# Mutating a minibinder against a Sigma-E family factor

Our target was an RNA polymerase sigma-70 factor (Sigma-E family) from Kineococcus aurantiacus.

Target sequence: MAWKGPQLMRLAQMLLRDEHQAQDVVQDVLAACVAKWSRIQALEDPSAYLNRMLVNAVSTSRRRPWRREHTADPADLPEQTLGDPAGPHAERARMLALLQRLPDKQRMAVVLRIYEDLPDAEIADLMNCSMVTVRSNVHRGLATLRRLLAEEDPHRA

Starting minibinder: MKKLREFFKKNPKAKIYFFQYQLFALVNPKLRKGLKEIYKEVEKMSDEEIEKYLKEEFEEFKKLLK

A model of the two together, with the target as the first chain:
């Protein structure tokens, strides 16, 4: 169970703007899985199942206004920006900052399509929208990311 | 793609680096070409070969971002 926490946390960080909200959503998903852990481990793709639960939890969390913002204020800084020990910190932080500039639905659609490599039909089901809406959100999200990246790195060649 | 997806199930840290690569390939022709070659080449590789190949590509990626 705990061995999936870091993977879920990485996905949650891409989908949510608030690090503490991401931690809470991951904890909620893991807690919900305790009773059915043996069944989840027996699945062909336990990671896909957990990621699906996370996306559902993220969607629910977005409907709850402001509660996590108050909780996050005092403890916000030490872990989110300074406690990222893995690899190229500047490149990862840059990626997360870019994703955070997308509207929530566009960010979720891009992350699910590109990072999770999910089919449009599955994304539509997770996001409770049509496949046309998924494609639109992906298209607009990628167009925005392309523009933002071009402003930072306008073809070094 | 299927083989790379299976690799990332076993190597989740590499998945985040690959996502970064994919995003910057939106605006960098060298990375875009590298991305196409990654998809082509990994279908022929073992997990160990994929790991080595991606590590080399990610090091080139870091140099291009400088």
């Amino acid at each position: 169970m705990a061995w999936k926490g870091p993977q879920l946390m990485r996905l949650a960080q891409m989908l949510l703007r608030d690090e503490h909200q991401a931690q809470d959503v991951v904890q909620d998903v893991l807690a919900a899985c305790v009773a059915k852990w043996s069944r989840i481990q027996a699945l062909e793709d336990p990671s896909a199942y957990l990621n699906r639960m996370l996306v559902n939890a993220v969607s629910t969390s977005r409907r709850r206004p402001w509660r996590r913002e108050h909780t996050a204020d005092p403890a916000d800084l030490p872990e989110q920006t300074l406690g990222d020990p893995a690899g190229p910190h500047a490149e990862r932080a840059r990626m997360l900052a870019l994703l955070q500039r997308l509207p929530d639905k566009q960010r979720m659609a891009v992350v699910l399509r590109i990072y999770e490599d999910l089919p449009d039909a599955e994304i539509a089901d997770l996001m409770n929208c049509s496949m046309v809406t998924v494609r639109s959100n992906v298209h607009r999200g990628l167009a925005t990311l392309r523009r933002l990246l071009a402003e930072e790195d306008p073809h070094r060649a | 793609m299927k083989k790379l997806r299976e690799f990332f199930k076993k190597n989740p840290k590499a998945k985040i680096y690959f996502f970064q690569y994919q995003l910057f390939a939106l605006v960098n022709p060298k990375l875009r070409k590298g991305l196409k070659e990654i998809y082509k080449e990994v279908e022929k590789m073992s997990d160990e070969e994929i790991e080595k190949y991606l590590k080399e590509e990610f090091e080139e990626f870091k140099k291009l971002l400088k």

Every structure and outcome here was computed, and none was confirmed by experiment.

## Mutant 1

We began with Y17R, L23I, K62H and L64I, which scored above the starting design and became the template. On binder helix 2, R17 traded tyrosine's packing against target P88 for a salt bridge to E91. On helix 4, H62 hydrogen-bonded to the same glutamate, where lysine had held no steady contact. I23 left target M95 and only grazed L145 and L149, while position 64 made no lasting contact either way. Engaging E91 plausibly helped, though no mutation was tested alone.

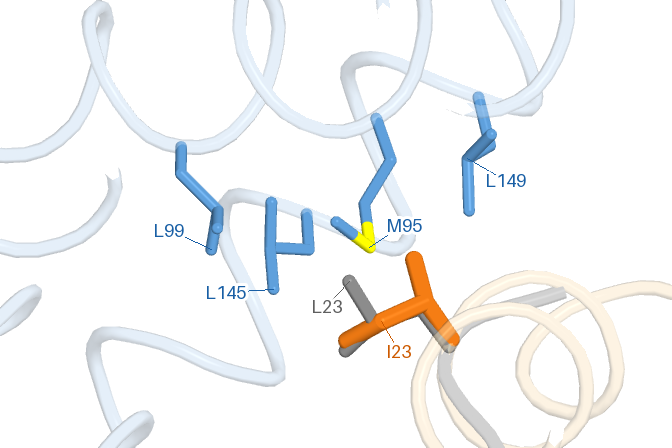
L23I near target M95, L99, L145 and L149, with the old side chain gray, the new orange and the target blue. The close-ups each come from a single predicted structure, whose polar contacts are dashed; only those that persist from model to model count as bonds in the text.

## Mutant 2

R5V with L65F scored below the template. On helix 1, valine still touched target D117 but could not keep arginine's salt bridge. On helix 4, F65 gave up leucine's packing on target E91 and merely brushed R94. Either loss could have mattered.

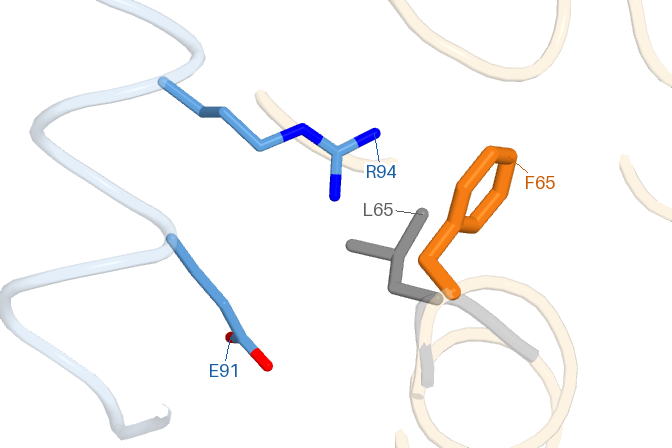
L65F beside target E91 and R94.

## Mutant 3

Q22F and L26K landed far below the template, and the complex could not be placed reliably. Q22 had rested on target I114, and L26 on L142, L145 and L149. A charge among those leucines was probably costly, although the ring at 22 may also have interfered.

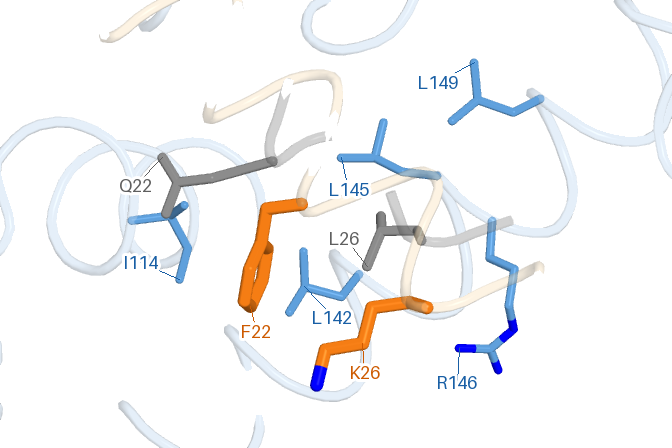
L26K and Q22F with target I114, L142, L145, R146 and L149.

## Mutant 4

R5N plus F24I scored about level, so we kept the template. Asparagine replaced the salt bridge to target D117 with a hydrogen bond. Isoleucine only grazed target L149, where phenylalanine had covered R94, L98 and L149. The thinner contacts don't explain why the score held.

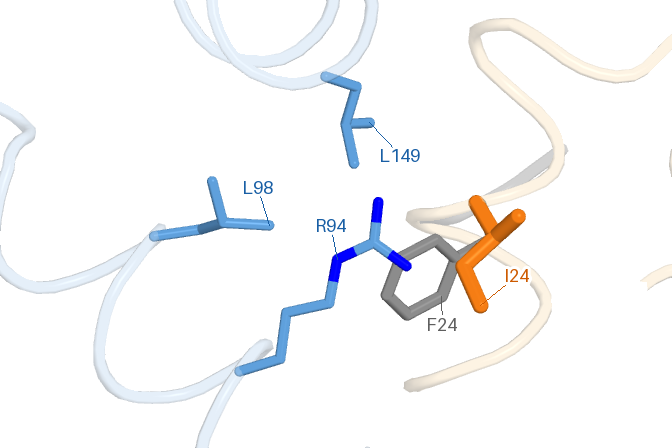
F24I beside target R94, L98 and L149.

## Mutant 5

With K15R and F24K, the score fell below the template. R15 hydrogen-bonded to the backbone of target I114 and Y115 but lost lysine's salt bridge to E116. K24 held no steady contact, perhaps because a cation suited neither the target's leucines nor its R94.

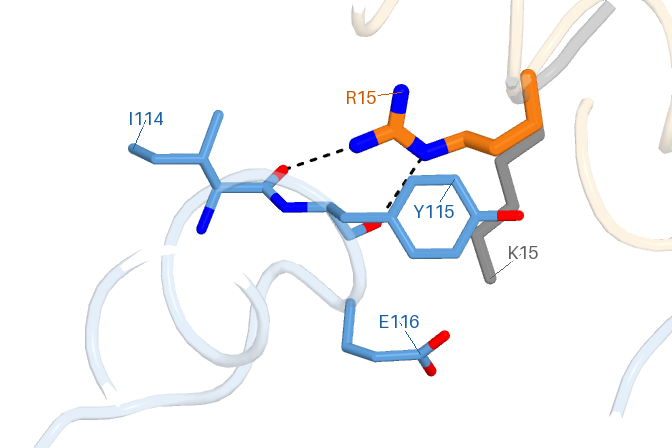
K15R with target I114, Y115 and E116.

## Mutant 6

R17H and I23T scored far below the template. Histidine dropped the salt bridge to target E91 and just brushed P88. Threonine brought a hydroxyl near target M95 and L149, scarcely touching either. Lost charge pairing and polarity in a greasy spot were both plausible costs.

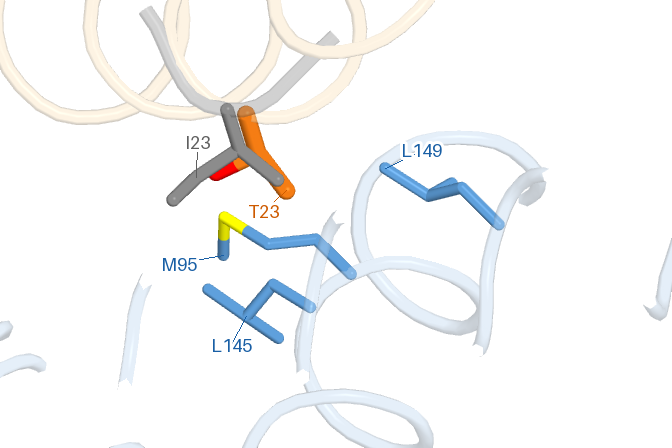
I23T near target M95, L145 and L149.

## Mutant 7

R5K with K15L came in far below the template, with no dependable binding mode. Lysine preserved the charge facing target D117, but leucine could not reproduce K15's salt bridge to E116. That made position 15 the likelier suspect.

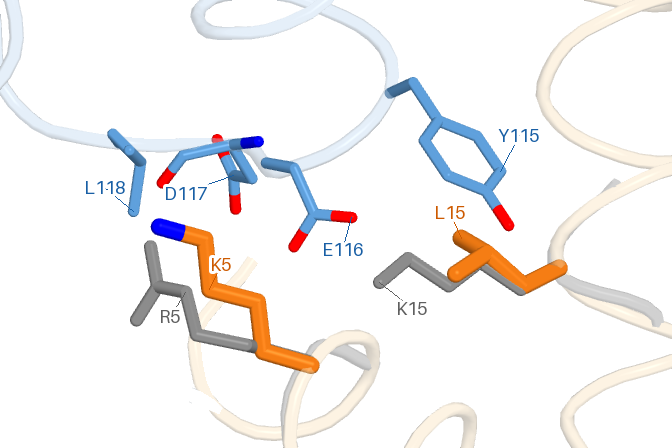
K15L and R5K, laid onto the template's pose, with target Y115, E116, D117 and L118.

## Mutant 8

F19A and L26F also scored far below the template, leaving the pose uncertain. F19 had nestled among target M14, M95, L99, V111, I114 and Y115. Alanine would leave that hydrophobic pocket largely empty, while a ring at 26 might crowd the target's leucines.

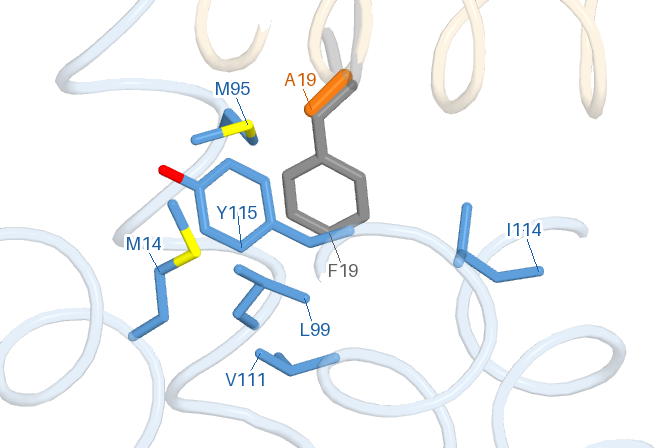
F19A, laid onto the template's pose, among target M14, M95, L99, V111, I114 and Y115.

## Mutant 9

Together, P12M, R17Q, F19L and Q20V put the score far below the template. No reliable pose emerged. The mutations removed the charge paired with target E91, shrank the pocket residue, and changed side chains resting on target Q7 and M95, so we could not assign blame.

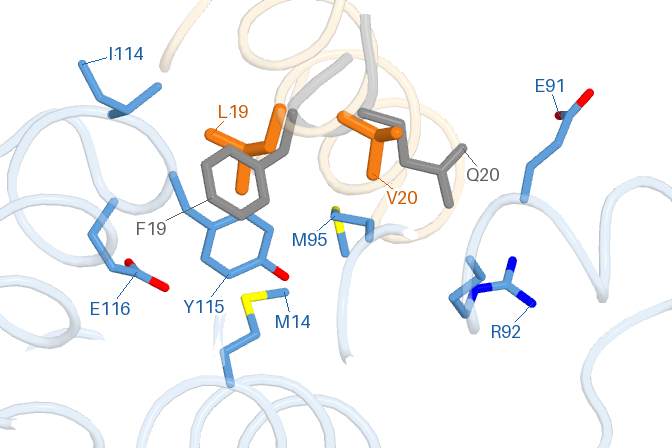
F19L and Q20V, laid onto the template's pose, near target M14, E91, M95, I114 and Y115.

## Mutant 10

R5F, R17Q, F19R and L26E scored far below the template, without a trustworthy pose. Here the arginines paired with target D117 and E91 both went, and charges entered the hydrophobic sites around binder positions 19 and 26. Burying unpaired charges usually costs energy.

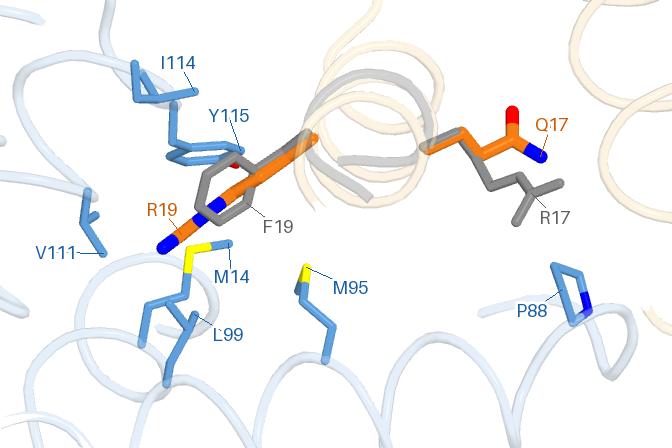
F19R and R17Q, laid onto the template's pose, near target M14, P88, M95, I114 and Y115.

## Mutant 11

The combination R5K, I16R, F19L and L26F finished far below the template, its placement unresolved. I16 had packed against target R10, M14, R92 and M95, so arginine there risked repulsion. Reshaping the hydrophobic residues at 19 and 26 may have added to the cost.

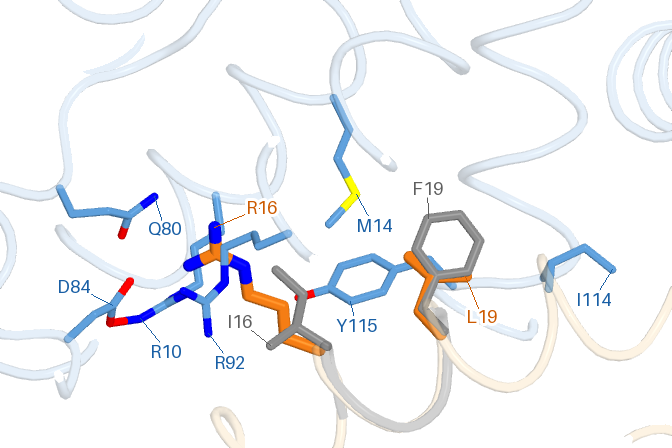
F19L and I16R, laid onto the template's pose, near target R10, M14, R92, I114 and Y115.

## Mutant 12

I16L with H62N roughly matched the template, which stayed in place. Leucine kept target R92 and M95, exchanging R10 and M14 for Y115. Asparagine lost histidine's hydrogen bond to target E91, suggesting that bond was dispensable here.

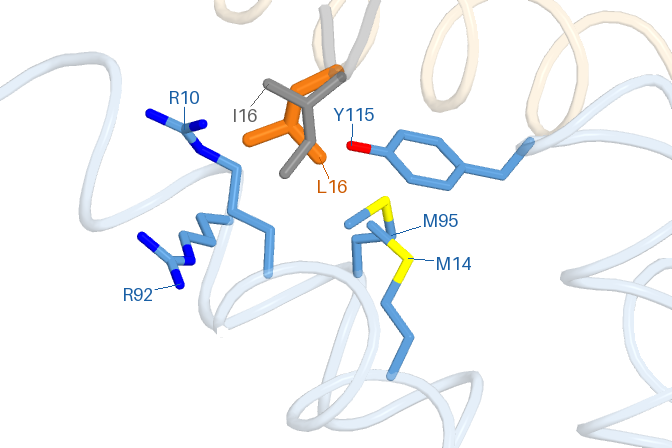
I16L among target R10, M14, R92, M95 and Y115.

## Mutant 13

F19E, F24S, F61Y and H62F scored far below the template, and the pose was unreliable. A carboxylate replaced the pocket ring, and serine removed the bulk lying over target L98 and L149. On helix 4, F61 had only grazed target E91, while F62 could not keep histidine's hydrogen bond to it. The buried charge seemed the likeliest problem.

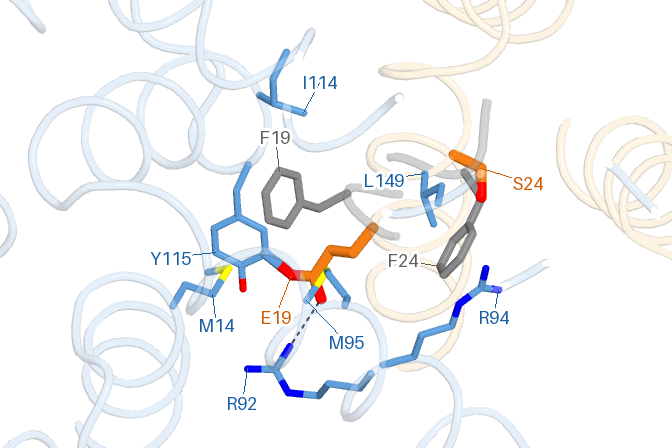
F19E and F24S near target M14, R94, M95, I114, Y115 and L149.

## Mutant 14

I16Q and Q20T scored above the template and replaced it. Glutamine kept isoleucine's packing on target R10, R92 and M95, exchanged M14 for Y115, and hydrogen-bonded to R92. A neutral amide can both lie along an arginine and accept its hydrogen bond. The shorter T20 held target M95 and added E91, which binder Y21 and F24 now reached too, Y21 through a hydrogen bond. We could not split the credit.

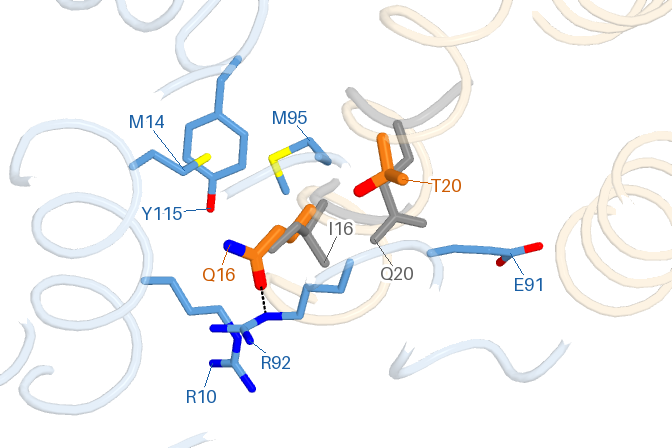
I16Q and Q20T with target R10, M14, E91, R92, M95 and Y115.

## Mutant 15

K9H, K15M, Q22A and K66H fell far below the new template, with no convincing pose. The lysines paired with target D45 and E116 were gone, and alanine trimmed the side chain resting on I114. Terminal K66 had hardly touched target A86, so it probably mattered least.

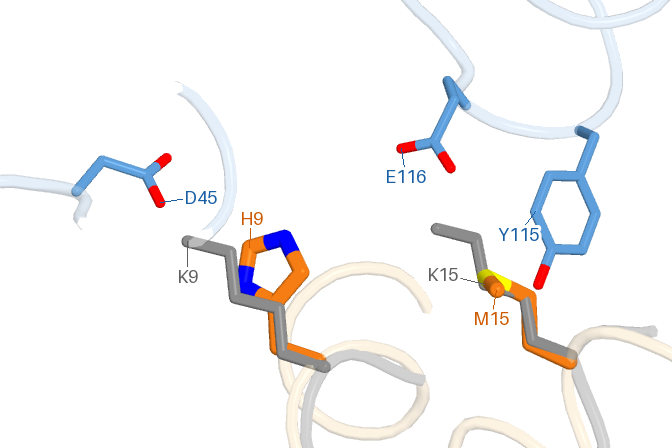
K15M and K9H, laid onto the template's pose, with target D45, Y115 and E116.

## Mutant 16

F24D with L65Y scored far below the template. Aspartate formed a salt bridge to target R94 but surrendered phenylalanine's packing on E91 and L149. Y65 lost touch with target E91, and binder Y21 lost its hydrogen bond there, although R17 paired with it again. Added salt bridges apparently did not repay those losses.

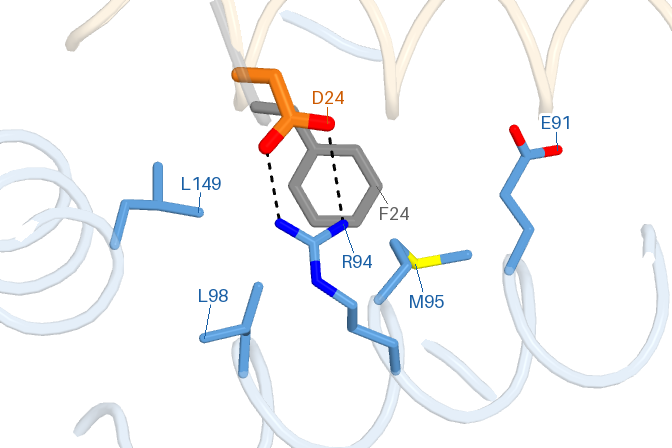
F24D near target E91, R94, M95, L98 and L149.

## Mutant 17

For Q16R, T20S, F24I and L65K, the score was far below the template and the pose doubtful. Arginine again faced target R10 and R92, now displacing a hydrogen-bond acceptor. The other mutations altered side chains that had all packed on target E91. F24I had been tolerated earlier, though in a different background.

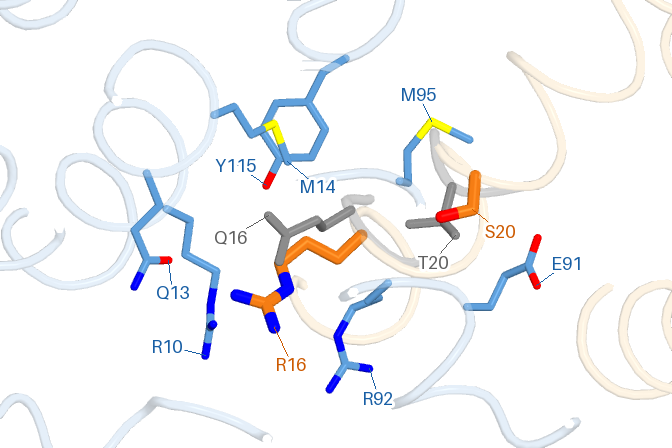
Q16R and T20S near target R10, M14, E91, R92, M95 and Y115.

## Mutant 18

Q16F, F19M, F24W and L65F scored far below the template. F16 packed broadly, reaching target M14 and L96, but lost the hydrogen bond to R92. M19 no longer reached target M95 or L99, W24 kept only L149, and F65 left E91. Extra hydrophobic bulk seemed no substitute for fit.

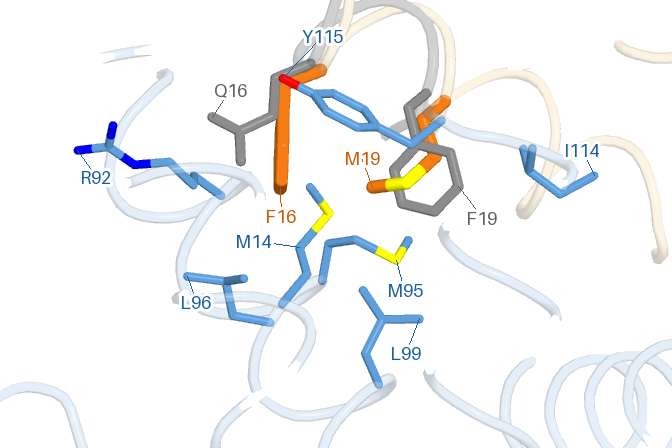
Q16F and F19M among target M14, R92, M95, L96, L99, I114 and Y115.

## Mutant 19

R17N and F24Y came out below the template. In this template R17 had packed on target P88, and the shorter asparagine held no steady contact. Y24 kept target E91 and L149 and hydrogen-bonded to E91's backbone, but lost R94. The new bond apparently did not offset what was lost.

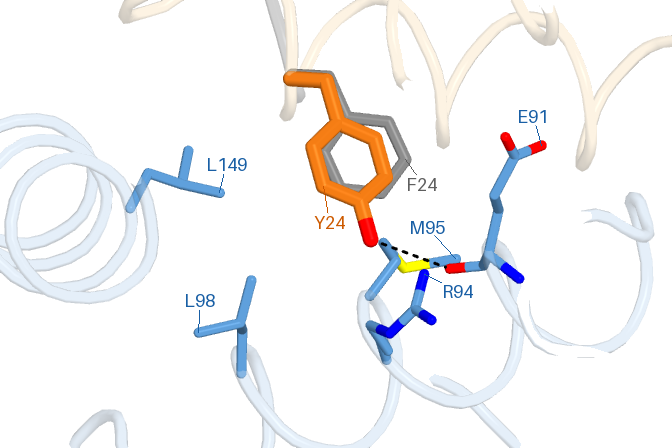
F24Y near target E91, R94, M95, L98 and L149.

## What this target wants

Our best design was mutant 14, carrying I16Q, Y17R, Q20T, L23I, K62H and L64I. It scored far above the start, with a confidently predicted interface.

Final sequence: MKKLREFFKKNPKAKQRFFTYQIFALVNPKLRKGLKEIYKEVEKMSDEEIEKYLKEEFEEFHKILK

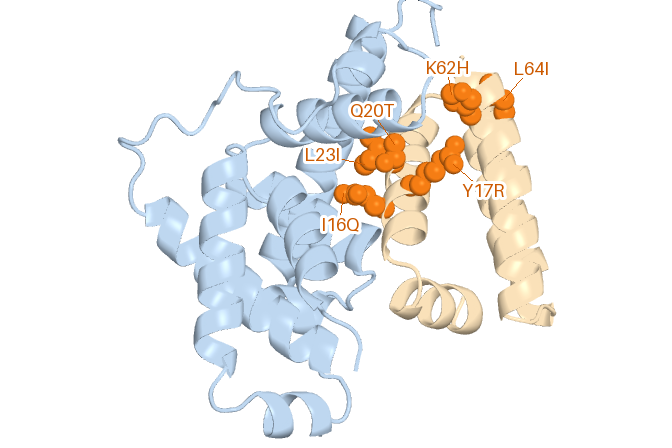
The final complex, target pale blue and binder pale orange, with side chains that differ from the start as orange spheres.

So what did the predictions favor? Binder helix 2 carried the interface, with F19 in the pocket of target M14, M95, L99, I114 and Y115, and L26 and V27 against the helix bearing L149. Position 24 did best with phenylalanine, though isoleucine was tolerated once.

Around that core, they favored binder K15 facing target E116, R5 and K9 facing D117 and D45, and a neutral hydrogen-bond acceptor, Q16, beside R92. Binder T20, Y21, H62 and L65 gathered around target E91, with the long R17 on nearby P88.

Every mutant that replaced binder K15, R17, F19, L26 or L65 scored lower, as did those with arginine at 16 or a charge at 24. Since mutations always came in groups, these were inferences, but the predictions favored keeping charges out of the hydrophobic sites and pairing them at the edges.